Interviewer: The target is a PIG-L family deacetylase from Pseudonocardiaceae: MKHIVLSPHPDDAVWSVGGRIRWWVSRGEATTVVTVFDGPGEVDTDQWRRVAEPATRRSEDIAAIACVGARRVSLGLADAAVRADRGVHRYSNPMRLFGRIHDKDADLPEVVADAVAGLLAPHAVVHVPLAAGRHVDHRLVRQAAGLLAERGVPIRFYEDIPYRLRPADHTGLRPGHEPVDLAGWLSAAEQYHSQVAVLFGSVAAMRDALSTRALEYAQGTPWPHAGRYWTSTESA

The starting binder is a nanobody, numbered sequentially along its chain: EVQLVESGGGLVQAGGSLRLSCVASGITFRIFMKAWYRQPPGNERDWVATIMFFQTTYADSVKGRFTVSRDNAKNTLYLQMNSLEPEDTATYYCWDQTENIWGQGTLVTVSS

Folding the sequences together gives this model.
């Protein structure tokens, strides 16, 4: 089996799927992480639009994805925070990133689906976010998954760590579980030096959060650490 | 269960100050993004300020007058409002991004 994991931003695939990627790679299953919205966008003065320099985030993503044993592909599309038209940003404040998708972003799911389709082999499974945190870029990637599914592409949904999953996020989907290589996952996650402090406060807090999640999903499974994913119930 | 409870609203004269509190319970990952919104009478809910880990961001209408902060030990978000104007009259809400939940709101009335 071949795996393609869609990462809306640098780091997202490793936070959410890194332990499962390590397990797939240990089985000899080729894995590619596609980082979608990792482009610089337009220059601006608003500090919240750029948490860390794009080159720094790219270097960390390269290191972390190599650490899990996957290939990295960048689509280079501009992040929602920096998408603009003639100097006017599509999202005027941080809270807009979690609200209505801008009308001019309506074509992005097709752009992403087409780019991913060009990377597919006949037996690939595409892993996409449920968009539990509701960031517009995560939702755009999930919409791209809908387009790929219409083309007959096998889709599996992953839970966006660290966000809490709501029932509406997985309506019509059924859960599945897989083993996780926790040690390999944590080693790769630590490569996001600029993001660990922002998202978790410390490396120790990050390690605790991911370990706790892996233990929770392992309940009722034969594995010491697990991850949860979701698939369409059409087969049932 | 996750809950957000705002407090500290009331009646204040123009030029005065108030400090709002939002106490969160049951929230994991305490350092995630939180925000203040306000809903003026008869109007839509407007964004006021955001705190995301180490960064704060403000709407232009409140910049320089309002300060958002948090106390992680008390799991509390604060909004310090100075130089209040009658246009600041609204019900103020806190919001947690991770849980996507709102508090019940606290009313601030600024008299001229």
């Amino acid at each position: 089996m071949k795996h393609i994991v869609l990462s809306p931003h640098p780091d997202d695939a490793v936070w959410s799927v890194g332990g499962r990627i390590r397990w797939w790679v240990s089985r000899g299953e080729a894995t590619t992480v596609v980082t979608v919205f990792d482009g610089p966008g337009e220059v601006d003065t608003d500090q919240w639009r750029r948490v860390a320099e794009p080159a720094t985030r790219r270097s960390e993503d390269i290191a972390a994805i190599a650490c899990v044993g996957a290939r990295r592909v960048s689509l280079g599309l501009a992040d929602a925070a920096v998408r603009a038209d003639r100097g006017v940003h599509r999202y005027s404040n941080p809270m807009r990133l979690f609200g209505r998708i801008h009308d001019k972003d309506a074509d992005l799911p097709e752009v992403v689906a087409d780019a991913v389709a060009g990377l597919l082999a006949p037996h690939a499974v595409v892993h996409v976010p449920l968009a539990a945190g509701r960031h517009v870029d995560h939702r755009l990637v999930r919409q791209a998954a809908g387009l790929l599914a219409e083309r007959g592409v096998p889709i599996r949904f992953y839970e966006d760590i660290p966000y809490r999953l709501r029932p509406a996020d997985h309506t019509g989907l059924r859960p599945g579980h897989e083993p996780v290589d926790l040690a390999g996952w944590l080693s790769a996650a630590e490569q996001y030096h600029s993001q660990v402090a922002v998202l978790f406060g410390s490396v120790a807090a990050m390690r605790d959060a991911l370990s706790t999640r892996a233990l929770e999903y392992a309940q009722g499974t034969p594995w010491p650490h697990a991850g949860r994913y979701w698939t369409s119930t059409e087969s049932a | 269960e996750v809950q957000l409870v705002e407090s500290g609203g009331g009646l204040v004269q123009a030029g005065g100050s108030l400090r709002l509190s939002c106490v969160a319970s049951g929230i994991t990952f305490r350092i995630f993004m939180k925000a203040w919104y306000r809903q003026p009478p008869g109007n839509e809910r407007d964004w006021v300020a955001t705190i995301m880990f180490f960064q704060t961001t403000y709407a232009d209408s409140v910049k320089g007058r309002f300060t958002v902060s948090r106390d992680n030990a008390k799991n509390t978000l604060y909004l310090q409002m100075n130089s209040l104007e009658p246009e600041d009259t609204a019900t103020y809400y806190c919001w947690d991004q991770t849980e996507n939940i709102w508090g019940q709101g606290t009313l601030v009335t600024v008299s001229s």

Designer: Every structure and binding outcome here comes from computation rather than experiment.

Interviewer: The first step, F to M at position 29 and F to D at position 53, would impair the binder's recognition of the target. True?

Designer: True, predicted recognition is impaired, so the start remains the running best. Neither design has a reliable pose, so contacts cannot explain why.

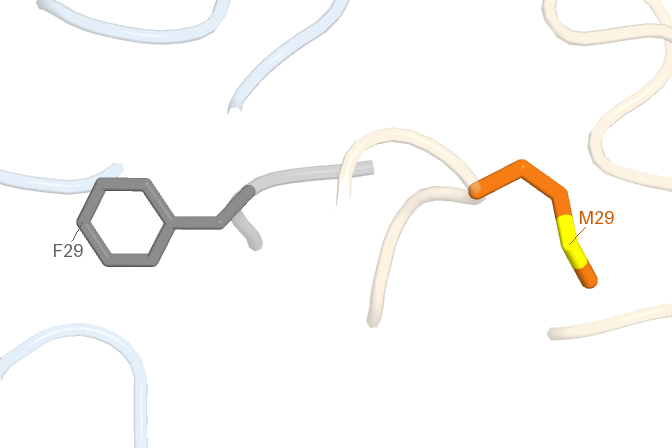
F to M at position 29, old binder overlaid on the new pose, with old side chains gray, new ones orange and target residues blue, though none is near enough here. Each close-up shows one of several predicted models, with close polar atoms joined by dashes; the text goes by what most predictions agree on, which may be fewer bonds.

Interviewer: What is the impact on binding strength of F to Y at position 32 and F to I at position 54?

Designer: Predicted strength is about the same, and neither is kept. Binder Y32 rests against target P162, while binder I54 finds no lasting partner.

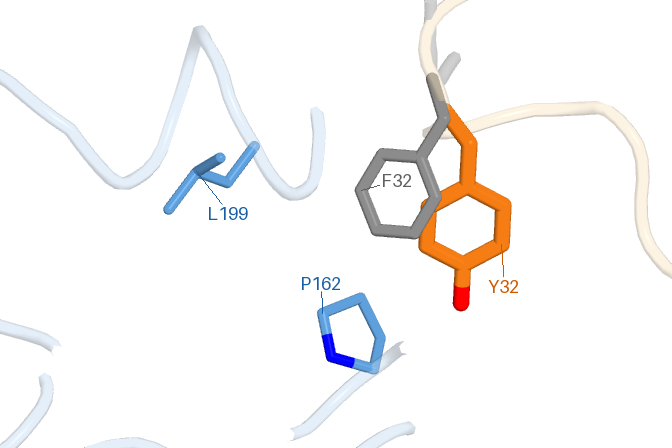
F to Y at position 32, with target P162 and L199.

Interviewer: Are F to Y at position 53 and F to Q at position 54 harmful or helpful?

Designer: Neither; the prediction is roughly neutral, so the start stays. Binder Y53 lies on target A197 and V198, but binder Q54 makes no stable contact.

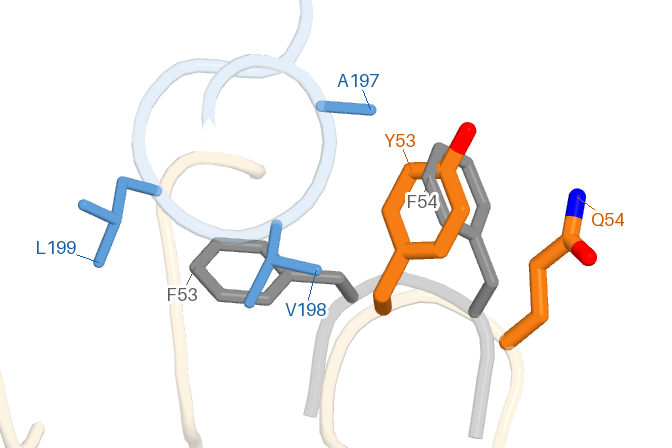
F to Y at position 53 and F to Q at position 54, with target A197, V198 and L199.

Interviewer: F to D at position 54 and Q to L at position 55 would impair recognition. True?

Designer: Not true; predicted recognition improves, making this the running best. Where the pose was uncertain, CDR2 now has defined partners: binder D54 forms a salt bridge with target R50, and binder L55 meets target P94 and M95. Either charge pairing or nonpolar packing could account for the gain.

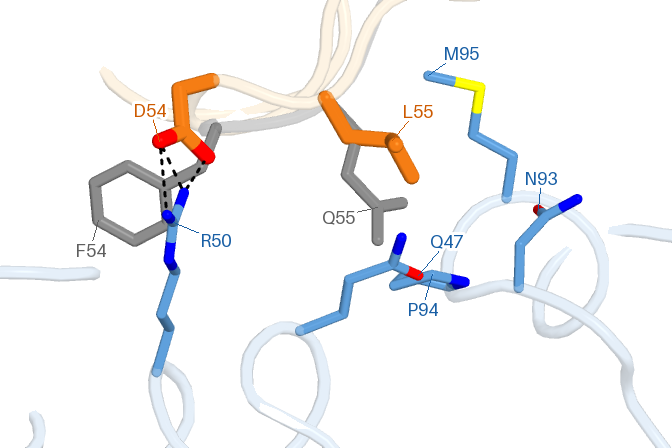
F to D at position 54 and Q to L at position 55, old binder overlaid on the new pose, with target R50, P94 and M95.

Interviewer: How do Q to N at position 97 and E to H at position 99 affect binding strength?

Designer: Predicted strength decreases, and both are dropped. Binder Q97 touched target F98 and Y163 and hydrogen-bonded to the target's G133 backbone, while binder E99 paired with target R164. The pose becomes uncertain, perhaps because asparagine reaches less far or histidine lacks the negative charge.

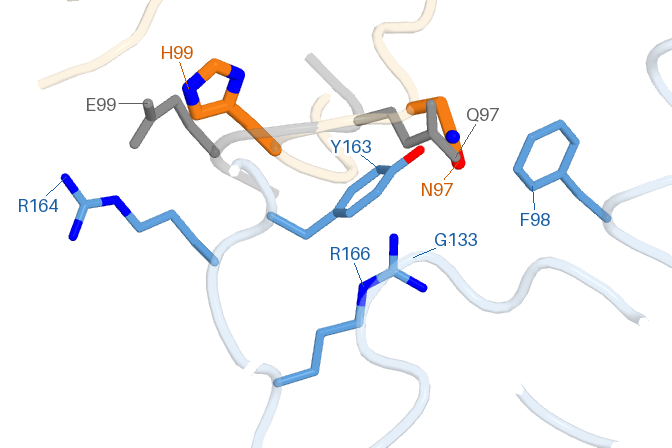
Q to N at position 97 and E to H at position 99, with target F98, G133, Y163 and R164.

Interviewer: Do F to L at position 32 and E to T at position 99 harm or help the complex?

Designer: They harm it in the prediction, and neither stays. Binder F32 lay against target P162 and L199, and threonine cannot reproduce the salt bridge to target R164. No dependable pose remains to inspect.

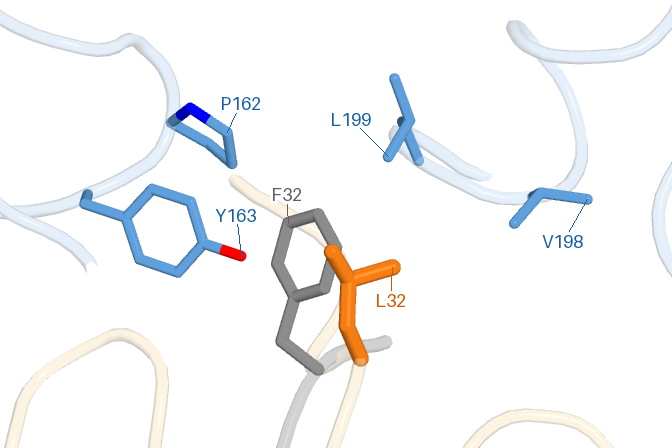
F to L at position 32, with target P162, Y163, V198 and L199.

Interviewer: M to F at position 52 and T to A at position 57 would impair recognition. True?

Designer: Not true; modelled recognition improves, and both carry forward. Binder F52 keeps methionine's contacts with target P94 and F98, exchanging target M95 for L97. Binder position 57 moves from target M95 to N93 and P94. Binder W47 also gains target M95, and binder L55 gains target W48. An aromatic ring with a small residue nearby may fit this largely nonpolar helical patch better.

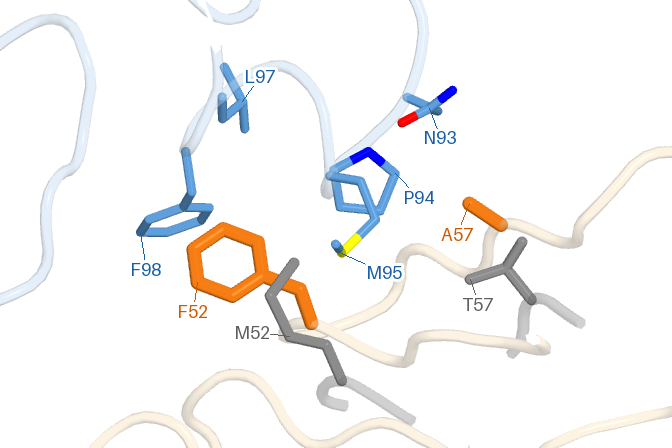
M to F at position 52 and T to A at position 57, with target N93, P94, L97 and F98.

Interviewer: What do R to N at position 30 and M to Y at position 33 do to binding strength?

Designer: Computed strength increases, giving a new running best. Binder R30 had a backbone hydrogen bond with target L199 and touched target F200 and G201; the asparagine only grazes target P162 and L199. Binder position 33 keeps target F98 and trades M95 for P94. The pose shifts, bringing binder W47 and T50 onto target P94, which may offset contacts lost by binder F29 and F52.

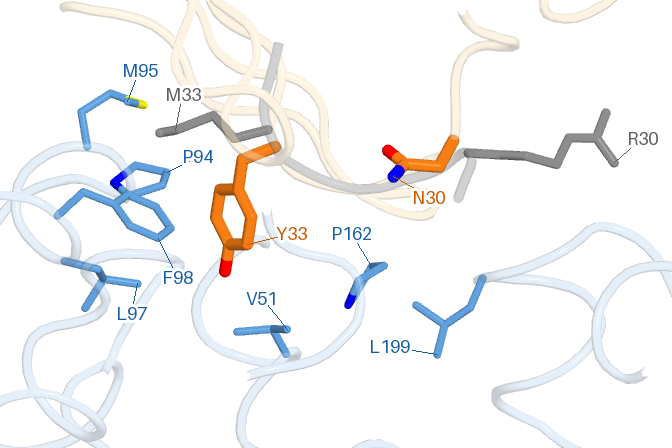
R to N at position 30 and M to Y at position 33, with target P94, F98, P162 and L199.

Interviewer: Are T to K at position 28, T to V at position 98 and N to D at position 100 harmful or helpful?

Designer: Helpful, as modelled, and all are kept. Binder D100 turns a glancing contact with target R166 into a salt bridge. Binder V98 retains target P162 and a backbone hydrogen bond with target R164, and adds target Y163, plausibly because valine replaces a hydroxyl with a methyl. Binder position 28 has no steady partner before or after.

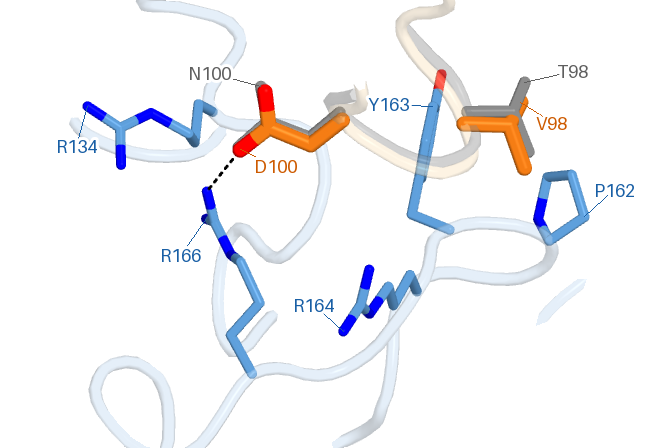
T to V at position 98 and N to D at position 100, with target P162, Y163, R164 and R166.

Interviewer: Q to H at position 97 and E to Q at position 99 would impair recognition. True?

Designer: True, predicted recognition is greatly impaired, and both are discarded. Binder H97 preserves glutamine's contacts, and binder Q99 makes a backbone hydrogen bond to target R164, which glutamate only brushed. However, the pose shifts: amid some gains, binder I31 loses target L199 and binder F32 loses target P162. The rigid ring or the missing charge might be responsible.

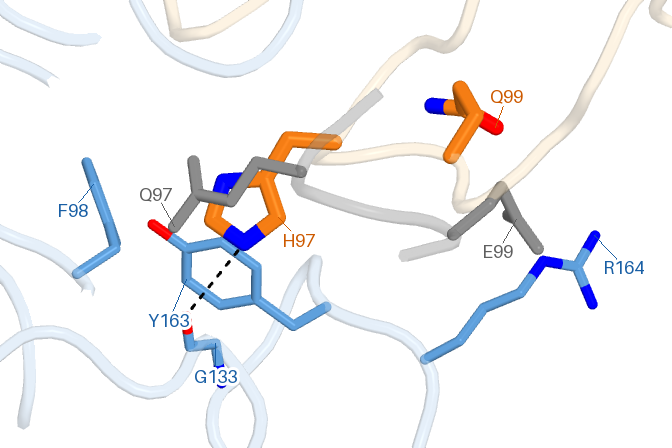
Q to H at position 97 and E to Q at position 99, with target F98, G133, Y163 and R164.

Interviewer: Identify the impact of T to M at position 50, E to F at position 99 and D to E at position 100.

Designer: Predicted binding strength falls sharply, so the running best stands. Binder T50 sat on target P94 and M95, with binder E99 near target R164 and binder D100 paired with target R166. All three side chains grow, so crowding is possible, but the new pose is too uncertain to tell.

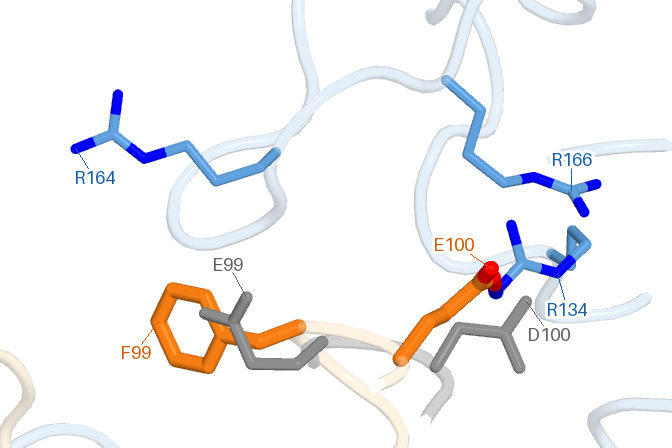
E to F at position 99 and D to E at position 100, with target R134, R164 and R166.

Interviewer: Do F to Y at position 29, K to M at position 34 and Q to G at position 97 harm or help?

Designer: They help the predicted complex, and all carry forward. Binder Y29 reaches target P162 and F200, where phenylalanine had lost its hold, while binder position 34 still lacks a stable contact. Binder G97 gives up target F98 and G133 and only skims Y163. The pose shifts: binder K28 meets target A209 and T212, and binder N30 hydrogen-bonds to the target's A197 backbone, though binder I31 disengages. Removing a side chain may permit this resettling, but no substitution is tested alone.

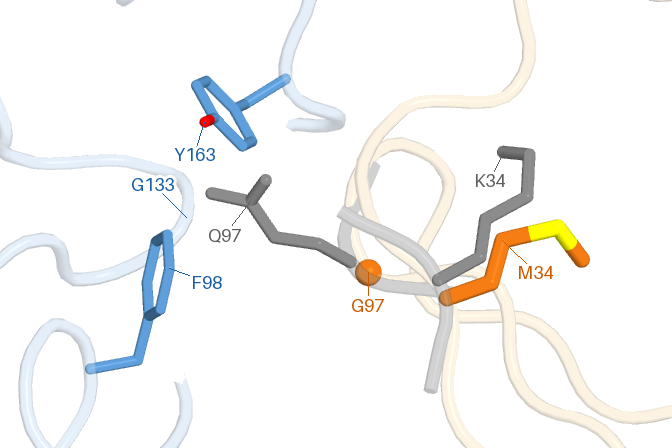
Q to G at position 97 and K to M at position 34, with target F98, G133 and Y163.

Interviewer: L to V at position 55 and V to I at position 98 would impair recognition. True?

Designer: True, and the predicted loss is large, so neither stays. Binder V55 keeps target Q47, W48 and P94 but no longer reaches V51, while binder I98 has the same partners as valine. Leucine's length may matter, although isoleucine's extra bulk could also hurt.

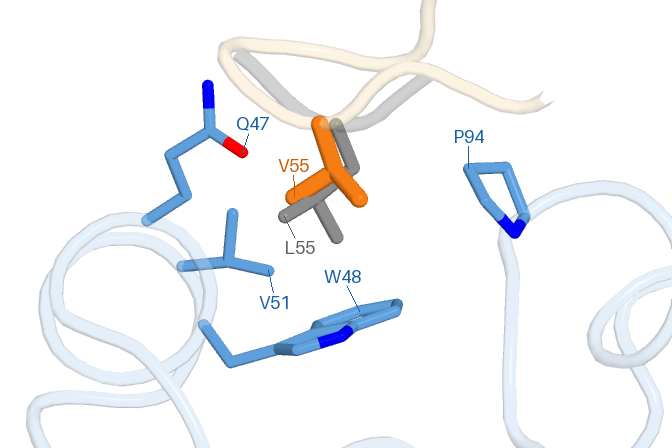
L to V at position 55, with target Q47, W48, V51 and P94.

Interviewer: How does binding strength respond to I to L at position 31 and F to V at position 32?

Designer: Predicted strength is essentially unaffected, and the running best holds. Neither residue at binder position 31 engages the target steadily. Binder position 32 keeps target L199 and swaps P162 for V198, while binder Y33 loses target Y163.

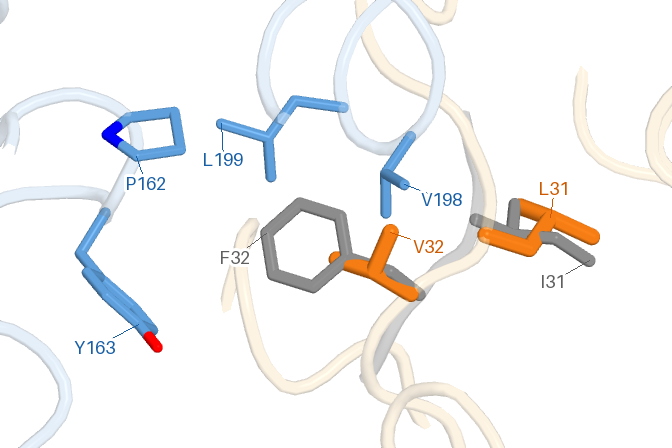
I to L at position 31 and F to V at position 32, with target P162, V198 and L199.

Interviewer: Is F to V at both positions 32 and 53 harmful or helpful?

Designer: Neither; the pair is computed to be roughly neutral and is not adopted. Binder V32 keeps target L199 but loses P162, and binder V53 keeps target V198 but loses L199. Smaller nonpolar side chains apparently suffice here.

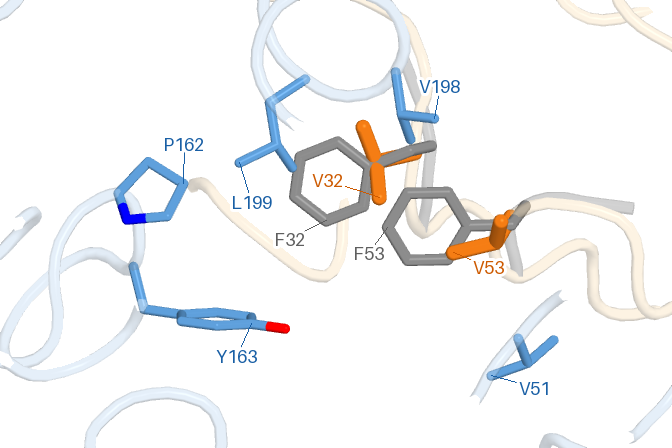
F to V at positions 32 and 53, with target P162, V198 and L199.

Interviewer: F to M at position 52, T to Q at position 56 and I to F at position 101 would impair recognition. True?

Designer: True, expected recognition suffers badly, and none is kept. Binder M52 holds target P94 and F98 but loses L97. Binder positions 56 and 101 lose faint contacts with target P94 and R164, respectively. This fits the earlier gain with binder F52, though neither step isolates it.

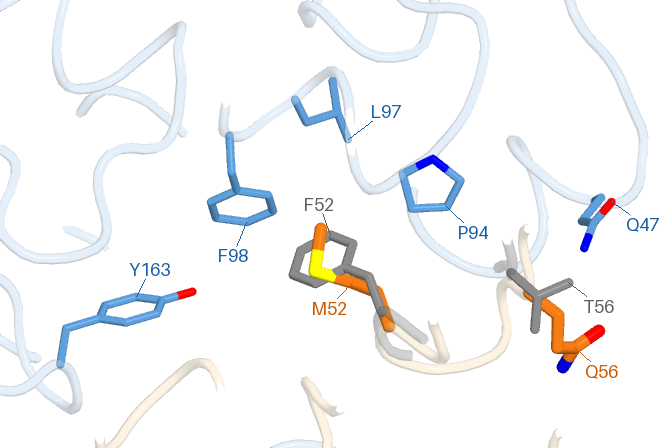
F to M at position 52 and T to Q at position 56, with target P94, L97 and F98.

Interviewer: Which design is best overall?

Designer: The one from step twelve, with a confident modelled interface and far better predicted binding than the start: EVQLVESGGGLVQAGGSLRLSCVASGIKYNIFYMAWYRQPPGNERDWVATIFFDLTAYADSVKGRFTVSRDNAKNTLYLQMNSLEPEDTATYYCWDGVEDIWGQGTLVTVSS

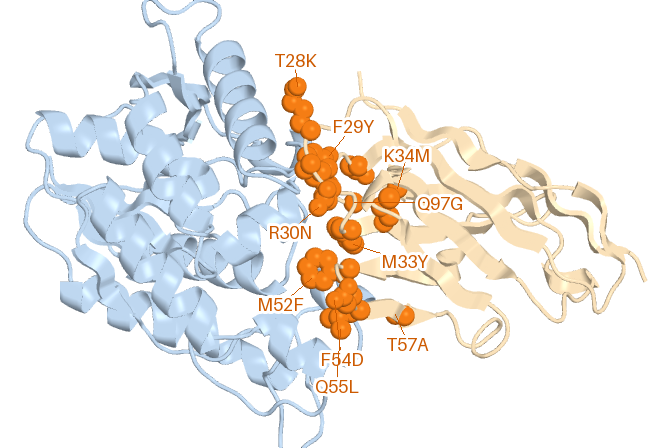
The whole final complex, target pale blue and binder pale orange, with side chains that differ from the start as orange spheres.

Interviewer: What does this target want from a binder?

Designer: The predictions favor nonpolar packing on its helices: aromatic binder Y33 and F52, framework W47 and small A57 around target N93 to F98, plus a leucine at binder position 55 reaching target W48 and V51. Binder positions 32 and 53 accept phenylalanine or valine near target V198 and L199.

Along the target loop from P162 to R166, they favor binder V98 for packing and backbone pairing, followed by acidic E99 and D100 facing the arginines. In the final CDR1, binder K28 pairs with target D208, aromatic binder Y29 covers target P162 and F200, and polar binder N30 bonds to the target backbone from A197 to L199. Binder D54's early salt bridge does not persist.

They disfavor combinations that shorten binder L55, remove binder F52's ring or take away binder E99's charge. Because the substitutions come in groups, each of these preferences remains an inference.